The target is a DUF458 domain-containing protein from Thermotogaceae.

Target sequence: MKNPTYGNVDIEAVREIIQDFNDGNPSKIYIGTDSDARDGVVTFATALVVYKIGIGATYFYTLKRERKHYDIFSRLFEETYLSLEMASFAKEMLQLYHPEIHIDVGYNGASRDVLSSVVGYVKGMGYSYKLKPWAFAATKVAHRHTK

Starting nanobody, numbered sequentially along the chain: EVQLLESGGGLVQPGGSLRLSCAASGFGFSKKPMSWVRQAPGKGPEWVSGILPKKGDIYYADSVQGRFTISRDNSKNTLYLQMNSLRAEDTAVYYCARKLGLDIESDDMTPTWISRGQGTLVTVSS

Predicted structure:
Amino acid sequence: MKNPTYGNVDIEAVREIIQDFNDGNPSKIYIGTDSDARDGVVTFATALVVYKIGIGATYFYTLKRERKHYDIFSRLFEETYLSLEMASFAKEMLQLYHPEIHIDVGYNGASRDVLSSVVGYVKGMGYSYKLKPWAFAATKVAHRHTK
Amino acid sequence: EVQLLESGGGLVQPGGSLRLSCAASGFGFSKKPMSWVRQAPGKGPEWVSGILPKKGDIYYADSVQGRFTISRDNSKNTLYLQMNSLRAEDTAVYYCARKLGLDIESDDMTPTWISRGQGTLVTVSS
């Protein structure tokens, strides 16, 4: 797992950084995935954002690179799957509950059926969600690390 | 009241060395992550190095890796930065800092700090 300040961090360091950042007051948790395809390689970046109003944020991210072709639908589902995997990790390993899942799709950017399927997946797992333009964990934070 | 006081800056030639100190008070120093941050003239703040309290894990920015050494002395509540092989691009005001955040609303993810001192100036010049 990577942090933009410390670089590569193990799970214990992640816990120490989050505990110090929270400083006894809970933060809001956001998770989002974005991807970029170049030269036959797709890079997925998944961000776990710990946000405290008035202070700022700290975050962690993972990268997944594949030589694989994705159509728009399958790529969005893979992004969503990776975010839900991170939500499971955050719950089980970091005791961070109730993240908001950010999905890198706008209402005009996908068919009604695709949007319903992706949103239904996230809601079926028990999480709240946001789309563009509010999905900053995907569209800003994760996006930064896809290139 | 949290107080952080940096010292040890000065003028040094390229290739030279300096040792910075940060005297800390008003919090549980030994139990907190600590960092060094620098700000060059006309630039935004840049994180340099950090040390975590429990395992004592140490991290460096790529630009200083192998040249700088962070350490702490919990008995004196003091953070140190040994700077070797100094270069002109190391010229900056150096701060010690508690807690580090980012402004994710900005386009550049600008660092935000919870607590830092007044800083100590390091000038590397021929």
């Amino acid at each position: 797992m990577k942090n933009p300040t410390y670089g590569n961090v193990d799970i214990e360091a992640v816990r120490e950084i989050i505990q110090d950042f929270n400083d006894g007051n809970p933060s809001k948790i956001y998770i989002g995935t974005d991807s970029d395809a170049r030269d036959g390689v797709v890079t997925f970046a998944t961000a776990l954002v710990v946000y405290k109003i008035g202070i700022g944020a700290t975050y962690f991210y993972t990268l997944k690179r594949e030589r694989k072709h994705y159509d728009i639908f399958s790529r969005l589902f893979e992004e969503t799957y990776l975010s839900l995997e991170m939500a499971s990790f955050a719950k089980e390993m970091l005791q961070l509950y109730h993240p908001e899942i950010h999905i890198d799709v706008g209402y005009n950017g996908a068919s009604r059926d695709v949007l319903s399927s992706v949103v239904g997946y996230v809601k079926g797992m028990g999480y709240s969600y946001k789309l563009k333009p509010w999905a900053f964990a995907a569209t800003k934070v994760a996006h930064r690390h896809t290139k | 009241e949290v107080q952080l006081l940096e010292s040890g800056g000065g003028l040094v030639q390229p290739g030279g060395s300096l040792r910075l100190s940060c005297a800390a008070s008003g919090f549980g120093f030994s139990k907190k992550p600590m960092s060094w941050v620098r700000q060059a003239p006309g630039k935004g703040p840049e994180w340099v190095s950090g040390i975590l309290p429990k395992k004592g894990d140490i991290y460096y920015a790529d630009s200083v890796q192998g040249r700088f050494t962070i350490s702490r002395d919990n008995s004196k509540n003091t953070l140190y930065l040994q700077m070797n092989s100094l270069r002109a691009e190391d010229t900056a005001v150096y701060y010690c800092a508690r807690k580090l955040g980012l402004d994710i609303e900005s386009d550049d993810m600008t660092p935000t700090w919870i607590s830092r001192g007044q800083g100590t100036l390091v000038t590397v010049s021929s």

All structures and effects on binding described here are computational predictions, not measurements.

The first candidate carries Tyr59Val in the binder's CDR2, replacing a ring that rests against target Tyr6 and Val9. The mutation is predicted to be severely damaging, and the starting design remains the incumbent. No reliable binding pose emerges; valine is probably too short to cover the same surface.

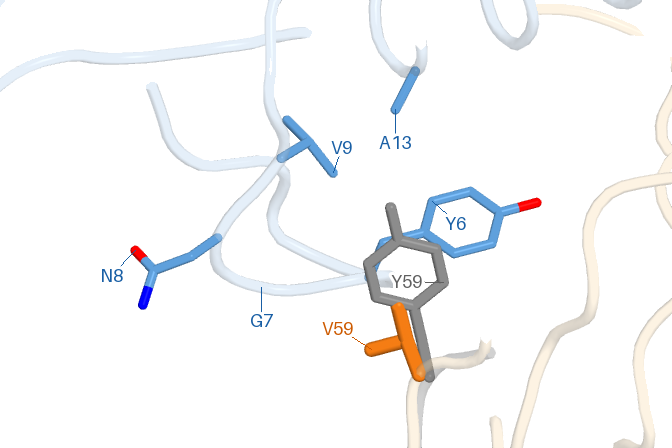
Tyr59Val overlaid on the incumbent's pose near target Tyr6 and Val9, with the old side chain gray, the new one orange and target residues blue. Here and below, any dashes link polar atoms that lie close in one sampled model; a bond that most other predictions lack is treated as absent in the text.

Leu52Glu+Lys99His+Asp107Asn alters a CDR2 leucine lying against target Tyr6 and Ala13, a CDR3 lysine salt-bridged to target Asp23, and a CDR3 aspartate with a backbone hydrogen bond to target Arg144. The combination is predicted to be highly damaging and is dropped. The binder cannot be placed with confidence. A carboxylate in the leucine's nonpolar site is a plausible cause, though no mutation is isolated.

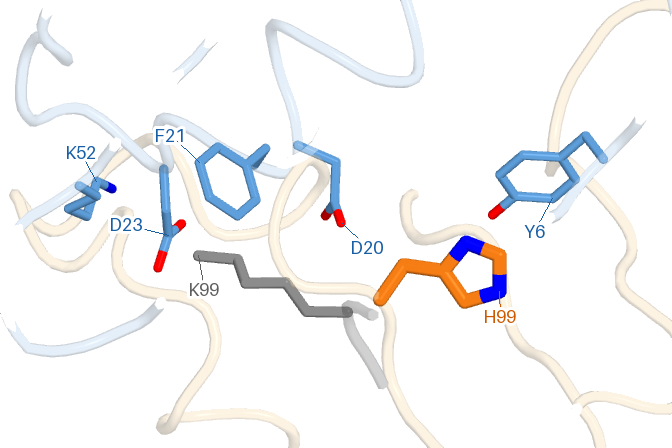
Lys99His overlaid on the incumbent's pose near target Asp20, Phe21 and Asp23.

Leu52Trp+Pro53Tyr+Asp108Thr changes the same leucine, along with two residues that only graze target Glu16 and Arg144, respectively. Here too the predicted effect is severely damaging, and the incumbent stays. There is no trustworthy pose to inspect, but two adjacent aromatics may crowd CDR2 against the target helix.

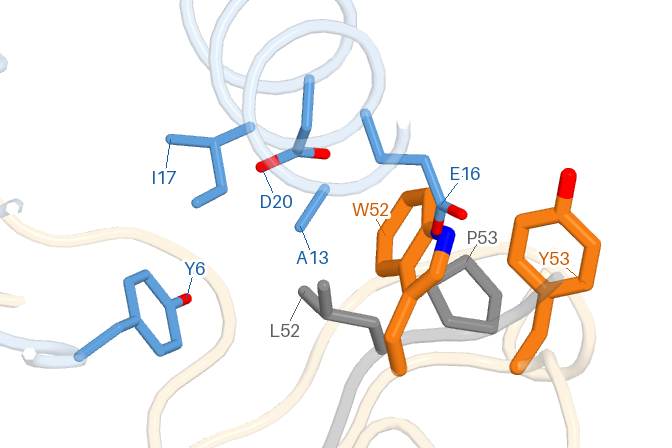
Leu52Trp+Pro53Tyr overlaid on the incumbent's pose near target Tyr6, Ala13 and Glu16.

Lys55Arg replaces a CDR2 lysine that forms a salt bridge with target Asp10. It is predicted to be advantageous, and this candidate becomes the incumbent. Arginine keeps the bridge and also lies against target Glu12, suggesting that its longer reach and broader charged group suit this acidic patch.

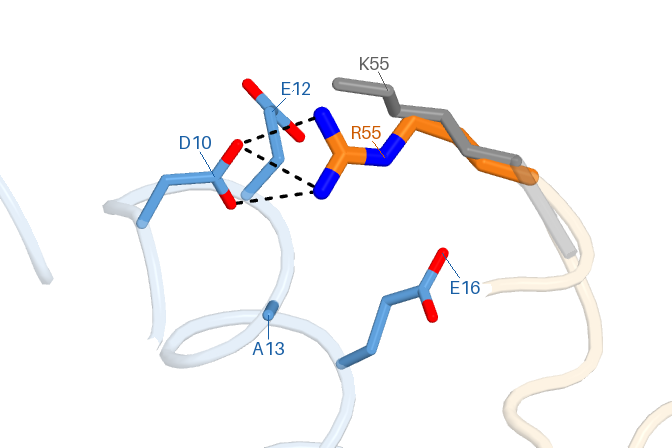
Lys55Arg with target Asp10, Glu12, Ala13 and Glu16.

Arg55Tyr+Leu100Ile+Thr112Asn exchanges that arginine and two CDR3 residues that lightly touch target Phe21 and Ile55, respectively. Predicted to be damaging, the set is not kept. Tyrosine still meets target Glu12 but loses the salt bridge, binder Ile100 has no stable contact, and binder Asn112 remains peripheral. The lost charge is a likely cause, although the other mutations may contribute.

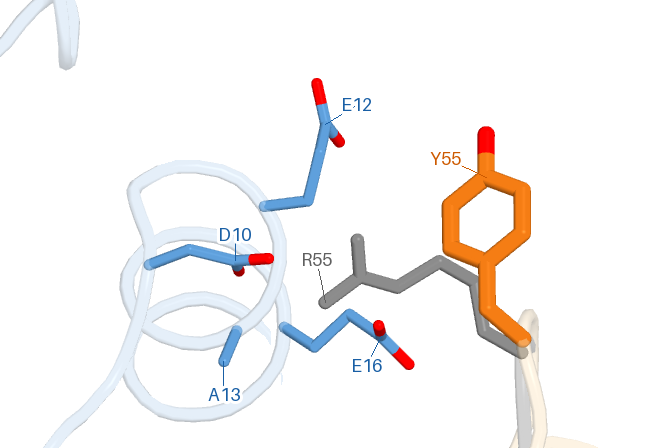
Arg55Tyr beside target Asp10 and Glu12.

In CDR1, Pro33Ile replaces a proline that sits against target Asp20. The mutation is predicted to be strongly advantageous and joins Lys55Arg in the incumbent. Isoleucine retains that contact, reaches target Ile17 and adds a backbone hydrogen bond to target Asp20, while binder Lys32 loses its bridge to that aspartate. The gain probably reflects both added hydrophobic packing and a backbone NH, which proline lacks.

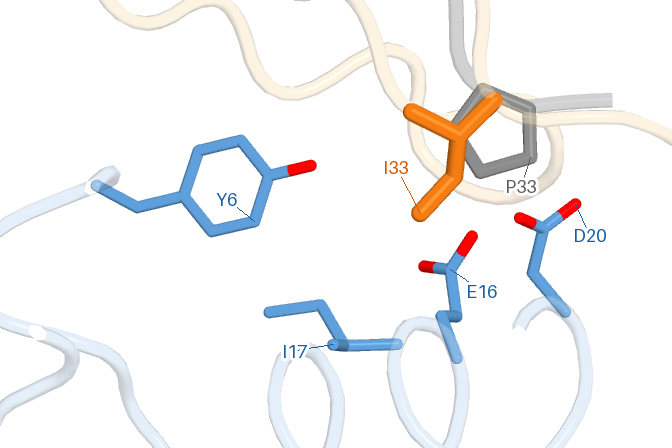
Pro33Ile with target Tyr6, Glu16, Ile17 and Asp20.

Glu105Gln neutralizes a CDR3 residue that has a backbone hydrogen bond to target Lys140. This is predicted to be tolerated, with binding essentially unchanged, so the incumbent stands. Glutamine keeps that bond and adds one to target Tyr51. The charge appears dispensable, and the new bond may only replace one to water.

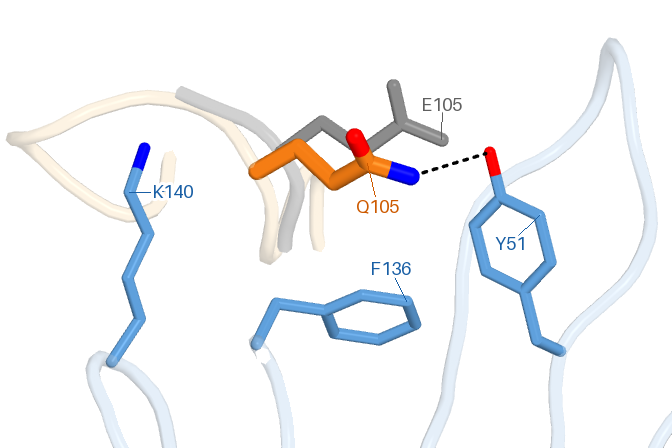
Glu105Gln with target Tyr51, Phe136 and Lys140.

Thr112Leu removes a CDR3 hydroxyl that, in the current incumbent, bonds to the backbone of target Ile55. The predicted effect is neutral: the mutation is tolerated but not adopted. Leucine only brushes target Ile55 and Gly56, while binder Ser106 gains a backbone hydrogen bond to target Lys140. The threonine's bond seems to contribute little.

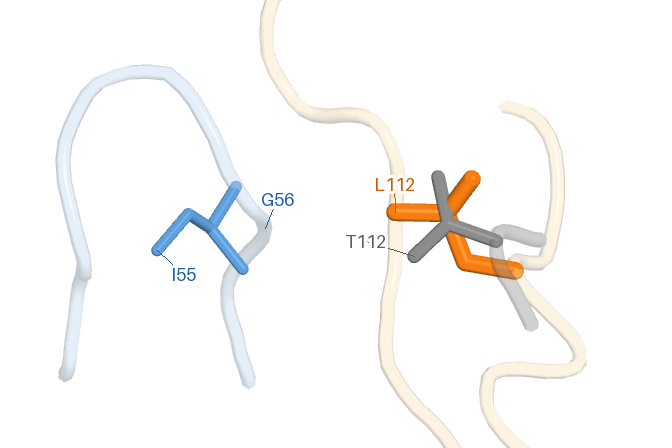
Thr112Leu beside target Ile55 and Gly56.

Tyr59Leu returns to the binder ring covering target Tyr6 and Val9. Leucine is predicted to be severely damaging, and the tyrosine stays. The new side chain reaches target Tyr6 but not Val9, and binder Lys99 loses its contacts with target Phe21. Together with the valine result, this suggests that hydrophobicity cannot substitute for the ring's length and flat shape.

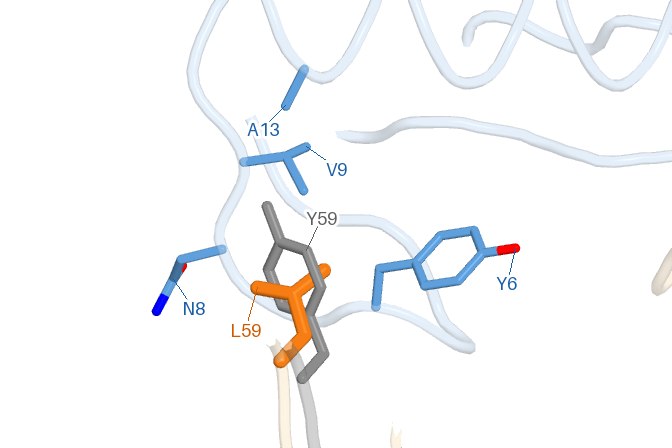
Tyr59Leu with target Tyr6, Asn8, Val9 and Ala13.

Lys32Arg+Lys54Ser+Ile114Asp spans all three CDRs. Binder Lys32 pairs with target Asp23, Lys54 meets target Glu16 through packing and a backbone hydrogen bond, and Ile114 leans on target Ile55. The combination is predicted to be advantageous, and all three mutations enter the incumbent. Arginine bridges target Asp20 and Asp23 and bonds to the former's backbone. Serine keeps the backbone bond to target Glu16 and adds a side-chain bond, while the new aspartate makes no lasting contact. Better pairing with the acidic surface may outweigh the lost packing, but credit cannot be assigned individually.

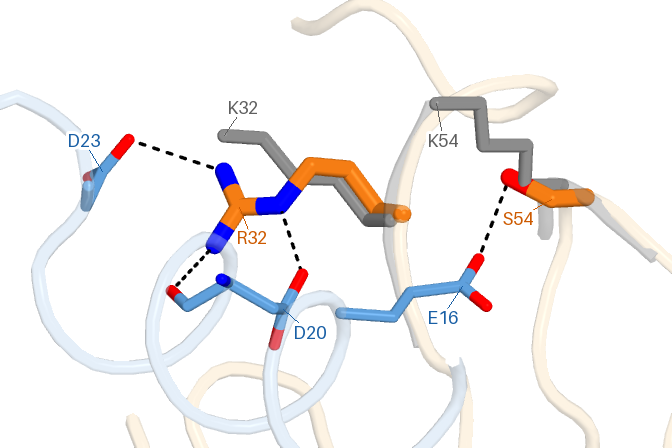
Lys32Arg+Lys54Ser with target Glu16, Asp20 and Asp23.

Pro53Arg+Tyr59Asn+Asp108Glu replaces a proline now resting on target Glu16, the tyrosine over target Tyr6 and Val9, and an aspartate skimming target Arg144. This candidate is set aside, as its mutations are predicted to be highly damaging. Arginine makes a backbone hydrogen bond to target Glu16, and the new glutamate has no steady partner. Asparagine bonds to the backbone of target Thr5 and touches target Tyr6 but misses Val9, while binder framework residue Trp47 loses target Tyr6. Removal of the ring is the likeliest cause, given the single mutations there.

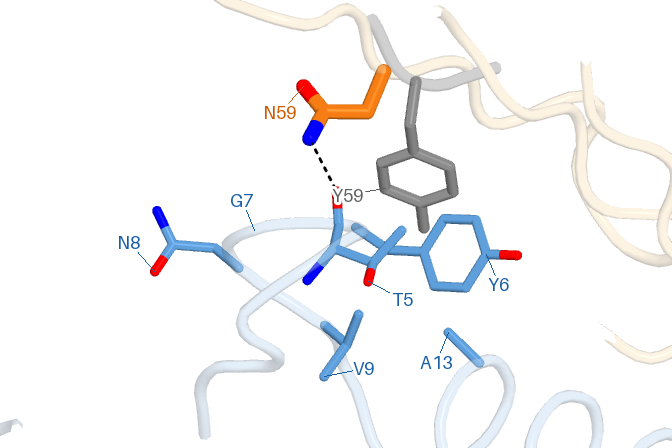
Tyr59Asn near target Thr5, Tyr6 and Val9.

Lys99Gly+Leu100Val+Leu102Tyr reworks CDR3. Binder Lys99 pairs with target Asp23, and Leu100 now contacts target Tyr6. Binder Leu102 fits against target Pro4 and the target's own Tyr59, with a backbone-to-backbone hydrogen bond to target Ala57. Together the mutations are predicted to be damaging, so the incumbent holds. Glycine and valine make only glancing contacts. The new tyrosine keeps target Pro4 and Ala57 and hydrogen-bonds to target Thr5, but leaves target Tyr59. The added polar contacts may not repay the lost leucine packing.

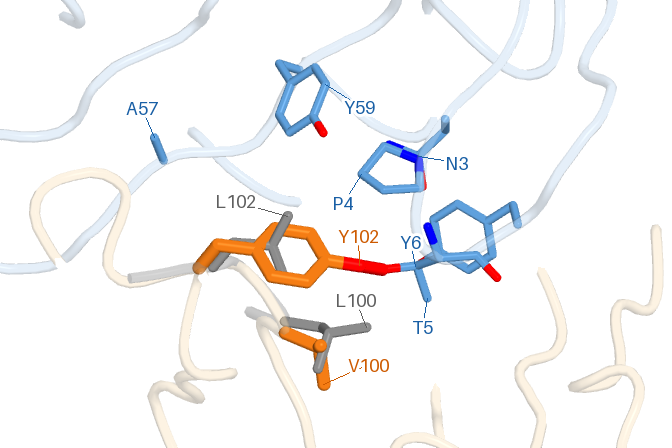
Leu100Val+Leu102Tyr near target Pro4, Thr5, Tyr6, Ala57 and Tyr59.

Lys99Gly alone removes the side chain that lies against target Asp23 and forms a salt bridge with it. It is predicted to be tolerated, with no clear gain, and is not carried forward. Glycine scarcely reaches target Asp20, and binder Asp114 sits near the like-charged target Asp23. The bridge thus appears expendable, which points to one or both leucine mutations as the previous candidate's problem.

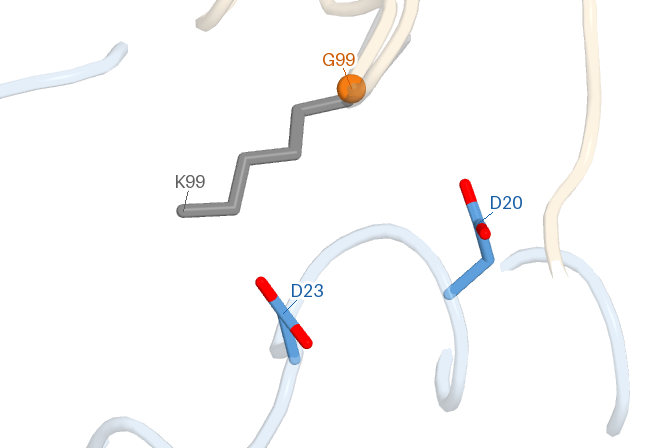
Lys99Gly beside target Asp20 and Asp23.

Ser54Gln changes the CDR2 serine that bonds to target Glu16 through both backbone and side chain. Predicted binding is about level, making the mutation tolerated but leaving the incumbent in place. Glutamine trades the side-chain bond for packing. The backbone bond survives with lysine, serine and glutamine alike, which may explain the latitude here.

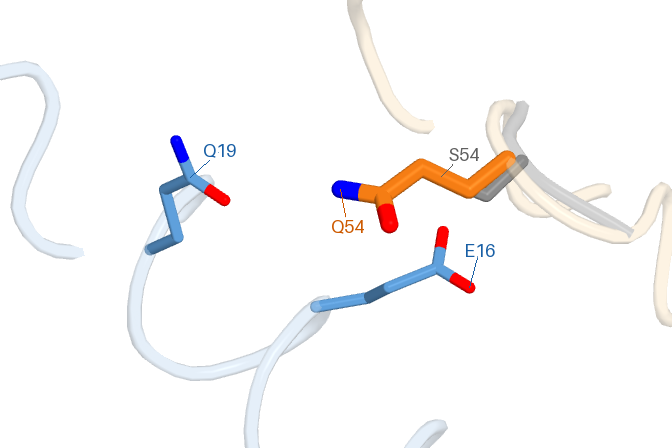
Ser54Gln beside target Glu16 and Gln19.

Ile58Lys+Lys99Gly+Thr112Ile alters a CDR2 residue with no consistent target contact, the lysine paired with target Asp23, and a threonine now just grazing target Ile55 and Gly56. The set is predicted to be tolerated, without displacing the incumbent. The new lysine finds no partner, glycine and isoleucine make only marginal contacts, and binder Ser54 swaps its side-chain bond to target Glu16 for packing. The three mutated positions seem to bear little of the interface.

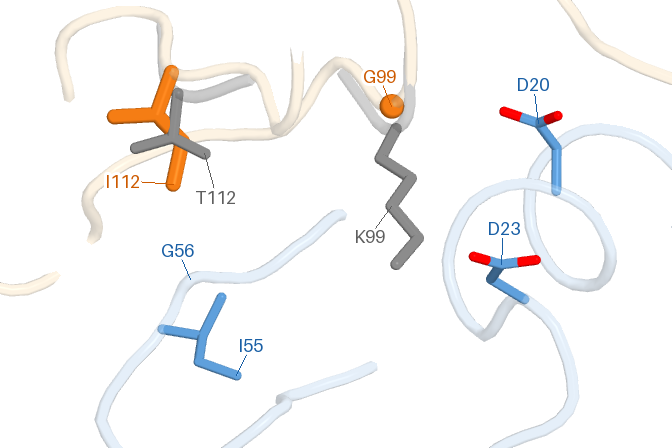
Lys99Gly+Thr112Ile with target Asp20, Asp23, Ile55 and Gly56.

The best design of the series carries Lys32Arg+Pro33Ile+Lys54Ser+Lys55Arg+Ile114Asp. Its interface is modelled with confidence, and it is predicted to bind far better than the start.

Final sequence: EVQLLESGGGLVQPGGSLRLSCAASGFGFSKRIMSWVRQAPGKGPEWVSGILPSRGDIYYADSVQGRFTISRDNSKNTLYLQMNSLRAEDTAVYYCARKLGLDIESDDMTPTWDSRGQGTLVTVSS

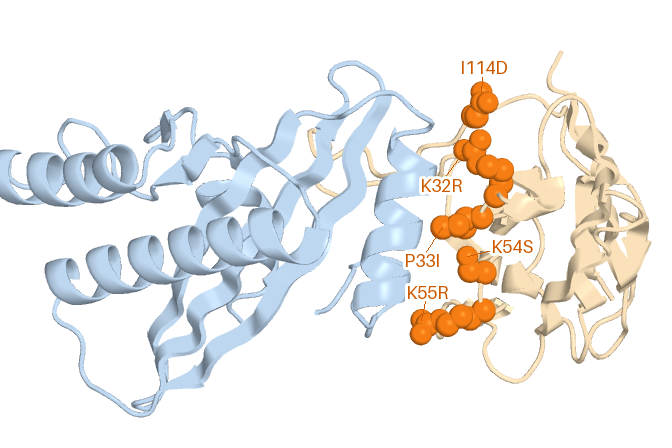
The whole final complex, with the target pale blue, the binder pale orange and side chains that differ from the start as orange spheres.

Against this target, the predictions favor a binder that combines hydrophobic packing with positive charge along the acidic stretch from target Asp10 to Asp23. The best-supported binder choices are isoleucine at 33, reaching target Ile17 and bonding through its backbone to target Asp20; tyrosine at 59, spanning target Tyr6 and Val9; and arginine at 55, facing target Asp10. Binder Arg32 and Ser54 suit the same acidic face, but are favored only as a group with Asp114.

Evidence from combined mutations supports keeping the binder's leucines at 52, 100 and 102. Binder Trp47 on target Thr5 and Tyr6, Ile104 on target Tyr51 and Phe136, and Met109 on target Val141 and Arg144 supply further packing, though none is varied here. Binder positions 54, 58, 99, 105 and 112 offer room for change. The predictions argue against shorter, nonaromatic side chains at binder position 59 and, less directly, against acid or extra bulk at 52, bulk at 53 and loss of the positive charge at 55. They also give little reason to trade well-fitted packing for extra hydrogen bonds.